# Substitutions in a minibinder against a phage T4 protein

The target was the uncharacterized 12.4 kDa protein of the nrdA-td intergenic region of Enterobacteria phage T4.

Target sequence: MTNYSSVGRLCRVVNKYKSDFDVNIHRGTFWGNYVGKDAGSREAAIELFKKDFIRRIKSGEITKAHLEPLRGMRLGCTCKPKPCHGDIIAHIVNRLFKDDFQVEDLCN

Starting minibinder, 84 residues: QRLTPREARERRLLLRLARATLRFFERPSRRVQSAETLRNRAEYARRIVRAAAPSVSPSLDRILQEVERAFRGARRRHERRLAQ

Here is the predicted structure of the unmutated complex.
Amino acid sequence: MTNYSSVGRLCRVVNKYKSDFDVNIHRGTFWGNYVGKDAGSREAAIELFKKDFIRRIKSGEITKAHLEPLRGMRLGCTCKPKPCHGDIIAHIVNRLFKDDFQVEDLCN
Amino acid sequence: QRLTPREARERRLLLRLARATLRFFERPSRRVQSAETLRNRAEYARRIVRAAAPSVSPSLDRILQEVERAFRGARRRHERRLAQ
């Protein structure tokens, strides 16, 4: 574990059975990977999610207002340490709000 | 004040998300949750409600275009590597 006090400032995925988490991203929630259901592999499911997620953002189905609340939050999934669709969500959130990190995050 | 159709759609989606988020606070917890976790979940819900009130974000479109261009570039670089 890094000694950065700001580790919880980045949006990231955690395994909900091994860690506390803030936001559930499984199917049954707004953040679930529904389009990846029929994919033939984990990688294919993630790619389908990525394409659909970006499409939904561009169409306005998901807006900055939906994404900003995820800043610094731990996204709970059962996937880690394997990759999952939550990594796409976290990456986009962190890129969109990169310059919004707090001053207390100065301990690098 | 009247919302544009785009703003109304965004507000509906945010309210749907807020409703789904708040059910964590309606159910009795069977496991111990840290004070930090409870504060974070409350903060998440507050952010959603706050965001729903003024639901317009033109700058997000610009940022998403930049992110999409970066994703396309990264994918092209990966595909070129595989073709070598």
């Amino acid at each position: 574990m890094t000694n950065y006090s700001s580790v919880g400032r980045l949006c990231r995925v955690v395994n909900k059975y091994k860690s506390d988490f803030d936001v559930n991203i499984h199917r049954g929630t707004f953040w679930g990977n529904y389009v990846g259901k029929d994919a033939g592999s984990r990688e294919a499911a993630i790619e389908l999610f990525k394409k659909d997620f970006i499409r939904r953002i561009k169409s306005g189905e998901i807006t900055k207002a939906h994404l900003e609340p995820l800043r610094g939050m731990r996204l709970g999934c059962t996937c880690k340490p394997k990759p999952c669709h939550g990594d796409i969500i976290a990456h986009i959130v962190n890129r969109l709000f990169k310059d919004d990190f707090q001053v207390e995050d100065l301990c690098n | 004040q009247r919302l544009t159709p785009r703003e109304a759609r965004e507000r509906r989606l945010l309210l749907r998300l807020a409703r789904a988020t708040l059910r964590f606070f309606e159910r009795p917890s069977r496991r111990v949750q840290s004070a930090e976790t409870l504060r974070n979940r409350a903060e998440y819900a507050r952010r959603i409600v706050r965001a729903a009130a003024p639901s317009v974000s033109p700058s997000l479109d610009r940022i998403l275009q930049e992110v999409e261009r970066a994703f396309r570039g990264a994918r092209r670089r990966h595909e070129r590597r595989l073709a070598q």

The site was formed largely by loops and helices. It combined a polar edge, including target D20, D22 and R74, with a hydrophobic surface around V23, F30, W31, P69, L70 and M73. Helix 2 of the starting binder lay across both, while helix 1 reached target F30, T63, A65 and H66.

All structures were computed, and each effect reflects a prediction model's assessment of the interface rather than a measurement. Each candidate was derived from the best design so far, the incumbent. Substitutions always refer to the binder.

## Candidate 1

L13N + S34N replaced a helix 1 leucine that grazed target E61 and H66, and a loop serine hydrogen-bonded to target D20. Predicted binding was essentially unchanged, and the starting design remained the incumbent. N34 kept the D20 bond, while N13 bonded to the E61 backbone and lay against H66. Binder E36 also gained a salt bridge to target R9, but the added polar contacts brought no net benefit.

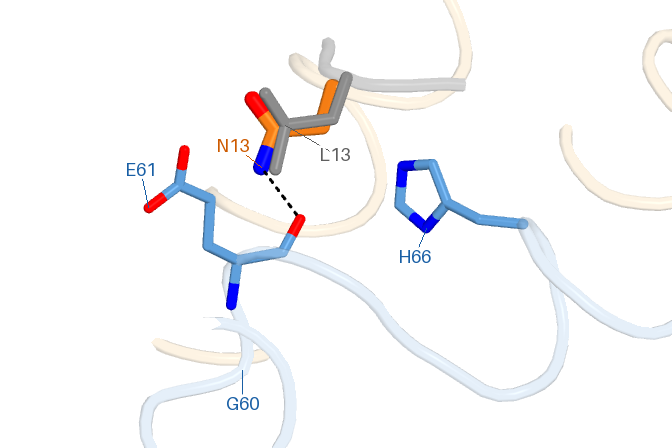
L13N beside target G60, E61 and H66, with the old side chain gray, the new one orange and target residues blue. Throughout, dashed lines are the polar contacts of just the one model drawn; only those that persist from model to model count as bonds in the text.

## Candidate 2

In L14Q + R47V, the original leucine rested on target A65 and H66, and the arginine lay against target P69, hydrogen-bonding to the backbone there and at R71. The pair was computed to be strongly unfavorable. The binder could not be placed reliably, perhaps because valine lacks arginine's reach and side-chain donors, while glutamine makes a nonpolar contact polar.

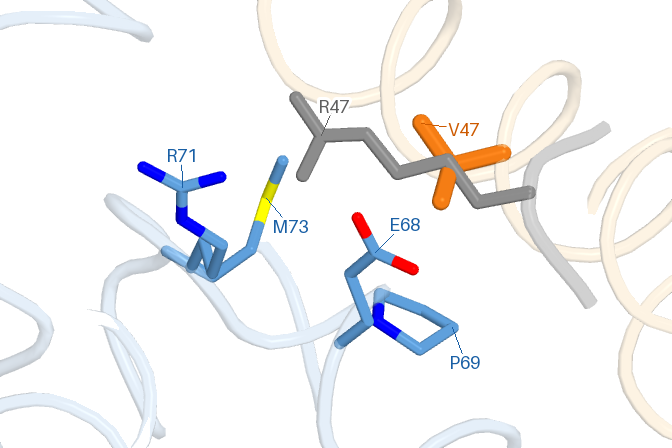
R47V with target E68, P69, R71 and M73.

## Candidate 3

Of the residues altered by E26R + S34T + S57R + V67A, only S34 had a steady partner, target D20. Predicted binding stayed about level, and the candidate was not adopted. Although the binder shifted, T34 preserved the hydrogen bond, consistent with this position accepting several small, neutral polar side chains.

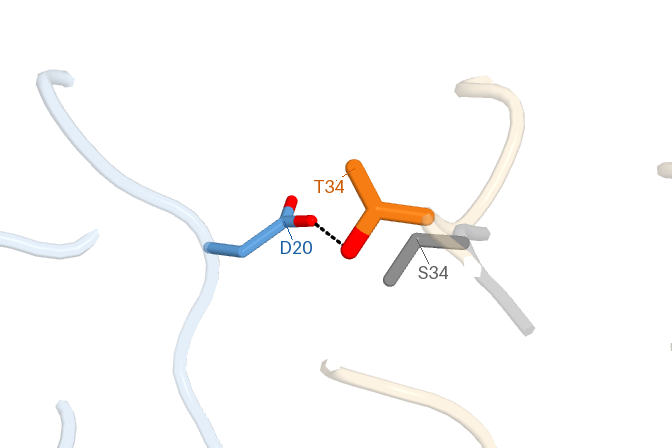
S34T with target D20.

## Candidate 4

L17Q + T37Q + L60F + F71M changed a leucine touching target F30, a threonine hydrogen-bonded to target D20 and R74, and two helix 3 residues outside the interface. Predicted binding was weaker, with no dependable binding geometry. Glutamine may have been too long for position 37, although lost hydrophobic contact or disturbed packing within the binder could also have been responsible.

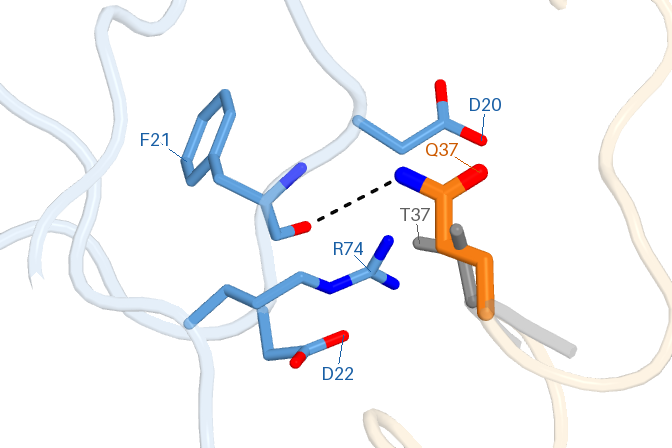
T37Q with target D20, F21, D22 and R74.

## Candidate 5

E43W + R47W put tryptophans on successive turns of helix 2, where E43 had touched target M73 and R47 had bonded to the backbone of target P69 and R71. The change was computed to be highly unfavorable. No well-defined complex emerged; two bulky, rigid rings may have fitted poorly where flexible side chains had lain.

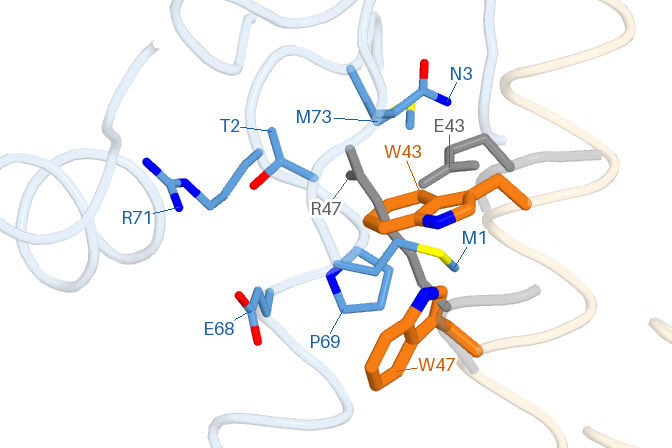
R47W and E43W with target M1, T2, N3, E68, P69, R71 and M73.

## Candidate 6

Before R9H + R31I + A51L, binder R9 had no lasting target contact, R31 brushed target F21, and A51 sat against target A65. The candidate's predicted binding was weaker. L51 reached target H66 as well as A65, I31 made no steady contact, and the binder moved. The larger leucine may have displaced helix 2, though its effect was not isolated.

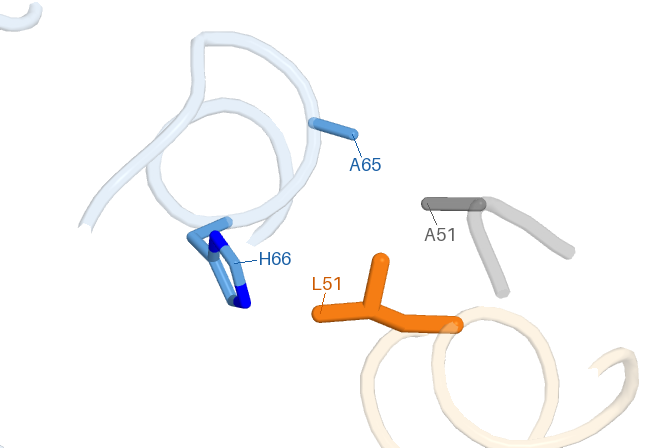
A51L with target A65 and H66.

## Candidate 7

L3M + I48M exchanged a loop leucine outside the interface and a helix 2 isoleucine resting on target P69. Predicted binding was stronger, and both substitutions entered the incumbent. M3 stayed off the target and M48 remained on P69. Binder E10 gained contacts with target A65 and H66, while A51 left A65. Flexible, unbranched methionine at position 48 plausibly let the helices settle better, but a contribution from M3 could not be excluded.

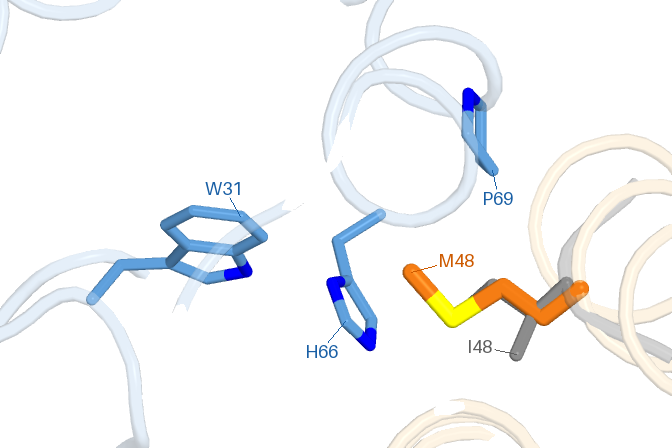
I48M with target W31, H66 and P69.

## Candidate 8

L13F + M48I enlarged a leucine that now touched target F30 and H66, and reverted the methionine on target P69. This combination was computed to be unfavorable. Both positions kept their partners, but binder E10 and L14 lost contact with target A65, and the E10 backbone lost its bond to H66. This partial reversal of the preceding gains supported a preference for M48, although F13 may have shared the cost.

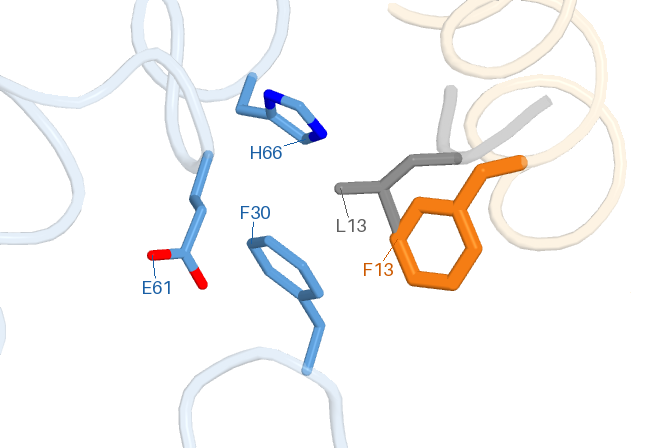
L13F with target F30, E61 and H66.

## Candidate 9

L13R + T37S + E43L altered the leucine on target F30 and H66, the threonine bonded to target D20 and R74, and the glutamate on target M73. Predicted binding was much weaker. The binder's placement was uncertain, leaving no contacts to explain the loss. Disturbing separate parts of the interface together may have been more than this incumbent could tolerate.

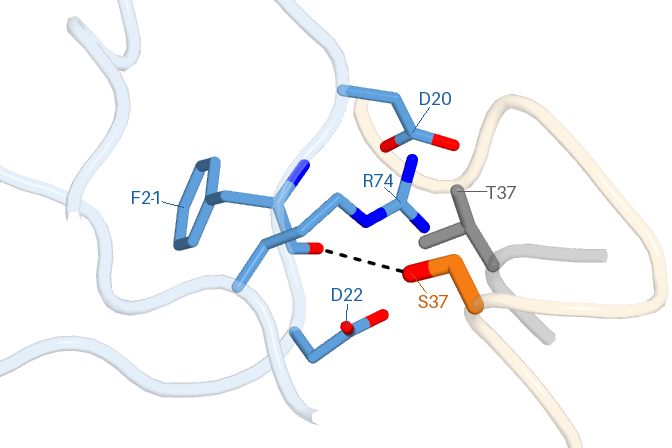
T37S with target D20, F21, D22 and R74.

## Candidate 10

In P28V + E43L + R62Q, only E43 had been in steady contact with the target, at M73. The set was computed to be probably unfavorable and was not retained. L43 still lay on M73, while binder E10 lost its contacts with target T63 and A65. These distant changes pointed to no particular substitution.

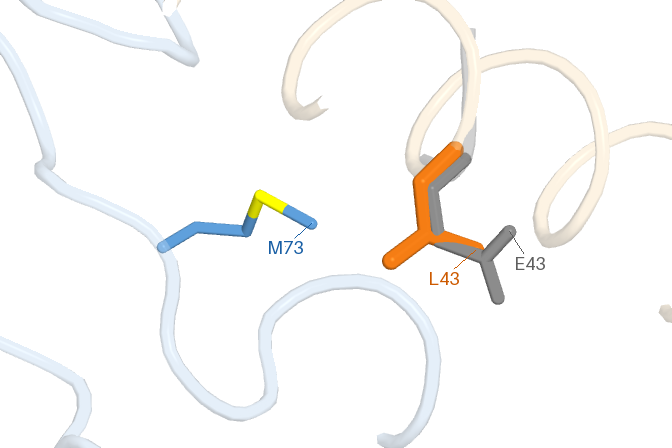
E43L with target M73.

## Candidate 11

E10Q + S34E + R41N replaced hydrogen-bonding residues: E10 had engaged target T63 and H66, S34 target D20, and R41 the backbone of target F21, alongside D22. Predicted binding was far weaker, and no trustworthy arrangement was found. Adding a carboxylate near D20 while removing a positive charge near D22 probably suited this acidic loop poorly.

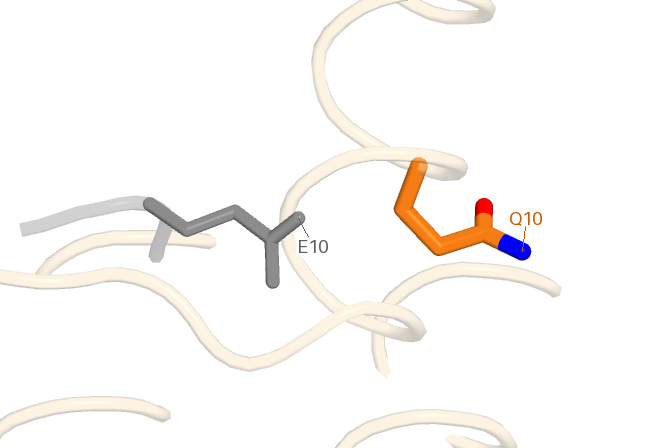
E10Q, with the old binder overlaid on the new pose and no target residue near enough to draw.

## Candidate 12

T37S + E43L + A45L + E79L revisited the threonine at target D20 and R74 and the glutamate at target M73. Neither A45 in helix 2 nor E79 in helix 3 had a steady target partner. The combination was computed to be strongly favorable, and all four substitutions were carried forward.

S37 kept the R74 bond, and L43 offered M73 a nonpolar neighbor. Binder M48 now reached target F30 and A51 regained target A65, while E10 left T63 and A65. Because T37S + E43L had also appeared in candidate 9, its value apparently depended on context. L45 and L79 did not engage the target, but may have stabilized the helices or adjusted their packing.

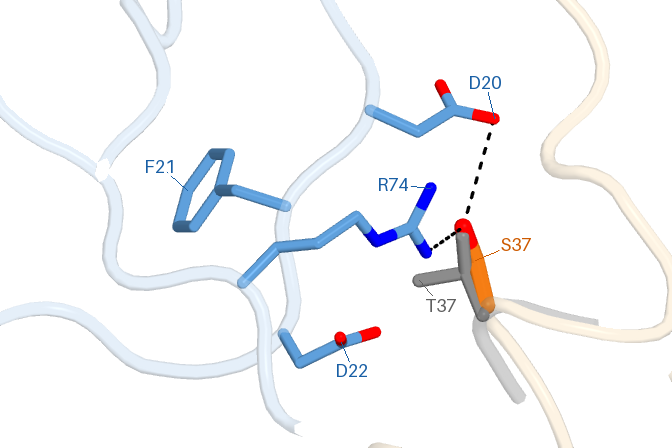
T37S beside target D20, F21, D22 and R74.

## Candidate 13

L13R + Q33P changed a leucine now lying on target T29 and F30, and a loop glutamine with no regular target contact. The pair was computed to be roughly neutral, so the incumbent stood. R13 still touched F30, presumably through its aliphatic stem. Binder R39 gained hydrogen bonds to target N3 and S5, while M48 lost F30. All the substitutions of candidate 9 were tolerated here, suggesting a more robust surrounding scaffold.

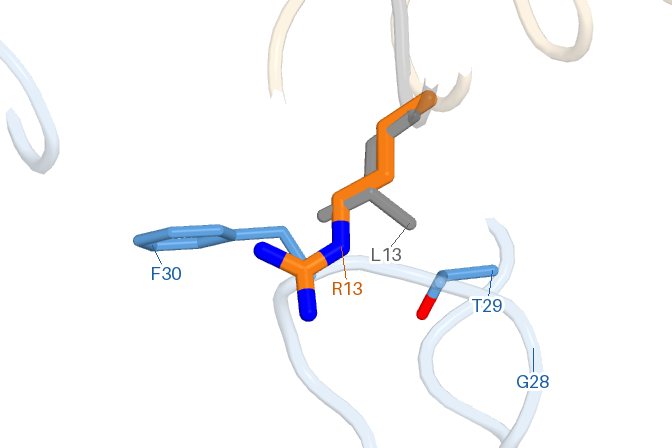
L13R with target G28, T29 and F30.

## Candidate 14

N40H + R41W + Y44V altered the middle of helix 2. N40 had hydrogen-bonded to target D22 and R41 to the target F21 backbone, while Y44 had nestled among target V23, P69, L70 and M73 and bonded to W31. Much weaker binding was predicted, without a reliable pose. Valine could probably neither fill the tyrosine's space nor replace its hydroxyl, and the new rings may have disrupted the neighboring polar contacts.

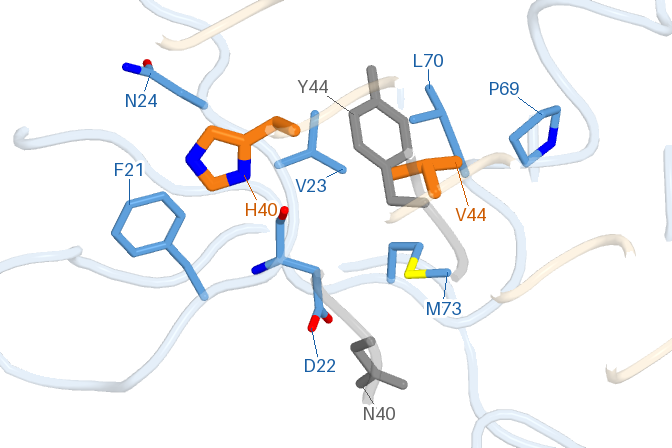
Y44V and N40H with target F21, D22, V23, N24, P69, L70 and M73.

## Candidate 15

E36Y + N40H + R41Y + R47A replaced a glutamate salt-bridged to target R9, together with the residues bonding to target D22 and the backbones of F21 and R71. The substitutions were computed to be very unfavorable. The binder had no clear placement despite retaining Y44, suggesting that the tyrosine needed the polar contacts around it.

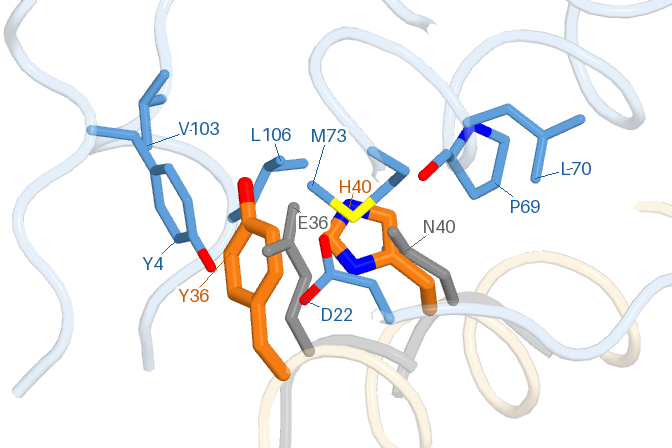
N40H and E36Y, with the old binder overlaid on the new pose, near target residues including Y4, D22, P69 and M73.

## Candidate 16

E26R + S57R + G73R introduced arginines in helices 1 and 3, at positions lacking steady target contact. Predicted binding was stronger, and this candidate became the incumbent. None of the arginines engaged the target; binder L14 gained target F30 and A51 lost target A65. The contacts thus explained little. Replacing glycine may have steadied helix 3, or added positive charge may have complemented the site's acidic residues, though E26R and S57R had brought no evident gain within candidate 3.

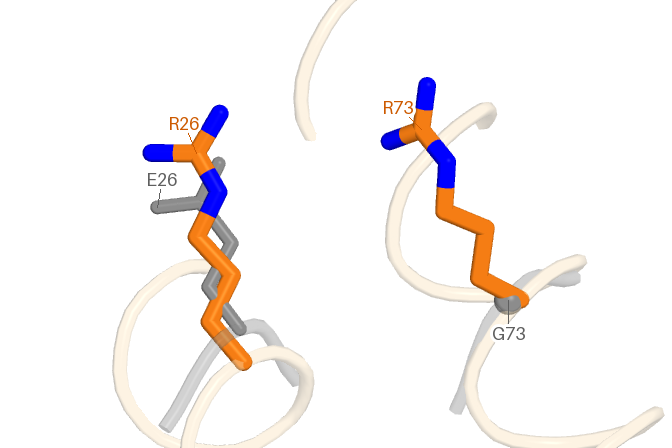
E26R and G73R, with no target residue near enough to draw.

## Candidate 17

Before E10Q + L13F + R47N + R50Y, E10 touched target F30 and L13 touched target T29 and F30. R47 lay on target P69 and formed a salt bridge with target E68, which R50 only skimmed. The set was computed to be unfavorable and was discarded. F13 spread across target G28, T29, F30 and Y34, Q10 grazed target H66, and Y50 had no steady partner. N47 kept P69 but lost the salt bridge. The broader aromatic contact may have been insufficient to offset the charge lost near E68.

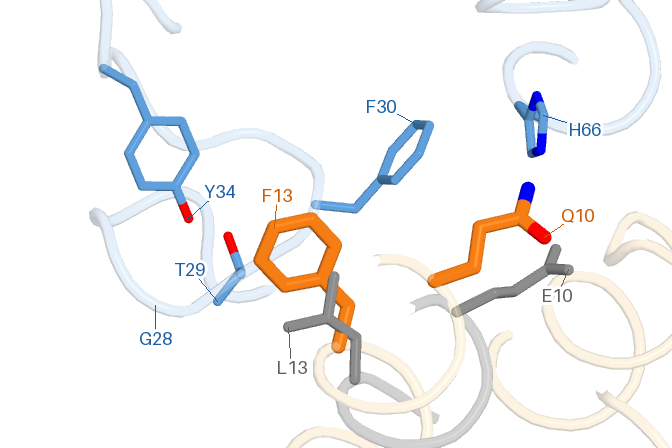
L13F and E10Q with target G28, T29, F30, Y34 and H66.

## Final design and target preferences

Candidate 16 was the best design overall, with far stronger predicted binding than the start and a confidently modelled interface. It carried L3M + E26R + T37S + E43L + A45L + I48M + S57R + G73R + E79L.

Final sequence: QRMTPREARERRLLLRLARATLRFFRRPSRRVQSAESLRNRALYLRRMVRAAAPSVRPSLDRILQEVERAFRRARRRHLRRLAQ

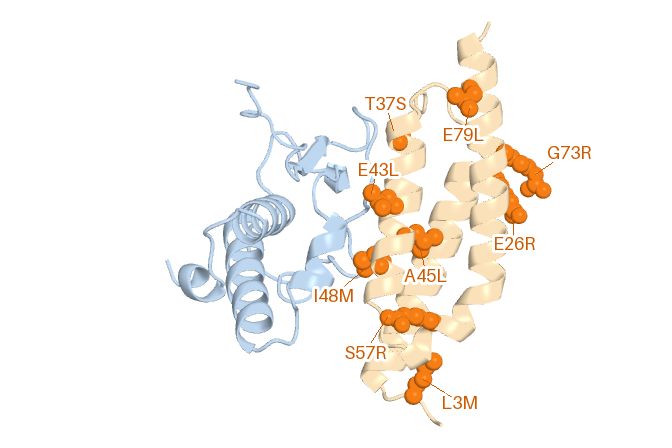
The final complex, with the target pale blue, the binder pale orange and side chains differing from the start as orange spheres.

The predictions favored a helix 2 with a hydrophobic center and polar flanks, although no substitution was tested alone. At the center, Y44 supplied a ring for target V23, P69, L70 and M73 and a hydrogen bond to W31. Nonpolar L43 covered target M73, and flexible M48 spanned target F30 and P69. On the flanks, the favored side chains were an acid at 36 for target R9, a small hydroxyl at 37 for D20 and R74, an amide at 40 for D22, and arginines at 41 and 47 for the F21 backbone and E68, respectively.

Helix 1 covered target F30 with E10, L13 and L14, while R16 bonded to the target G28 backbone. Helix-friendly residues outside the interface accompanied each predicted gain. The predictions disfavored combinations that replaced binder R41, Y44 or R47, crowded helix 2 with new aromatic rings, or placed an acid beside target D20.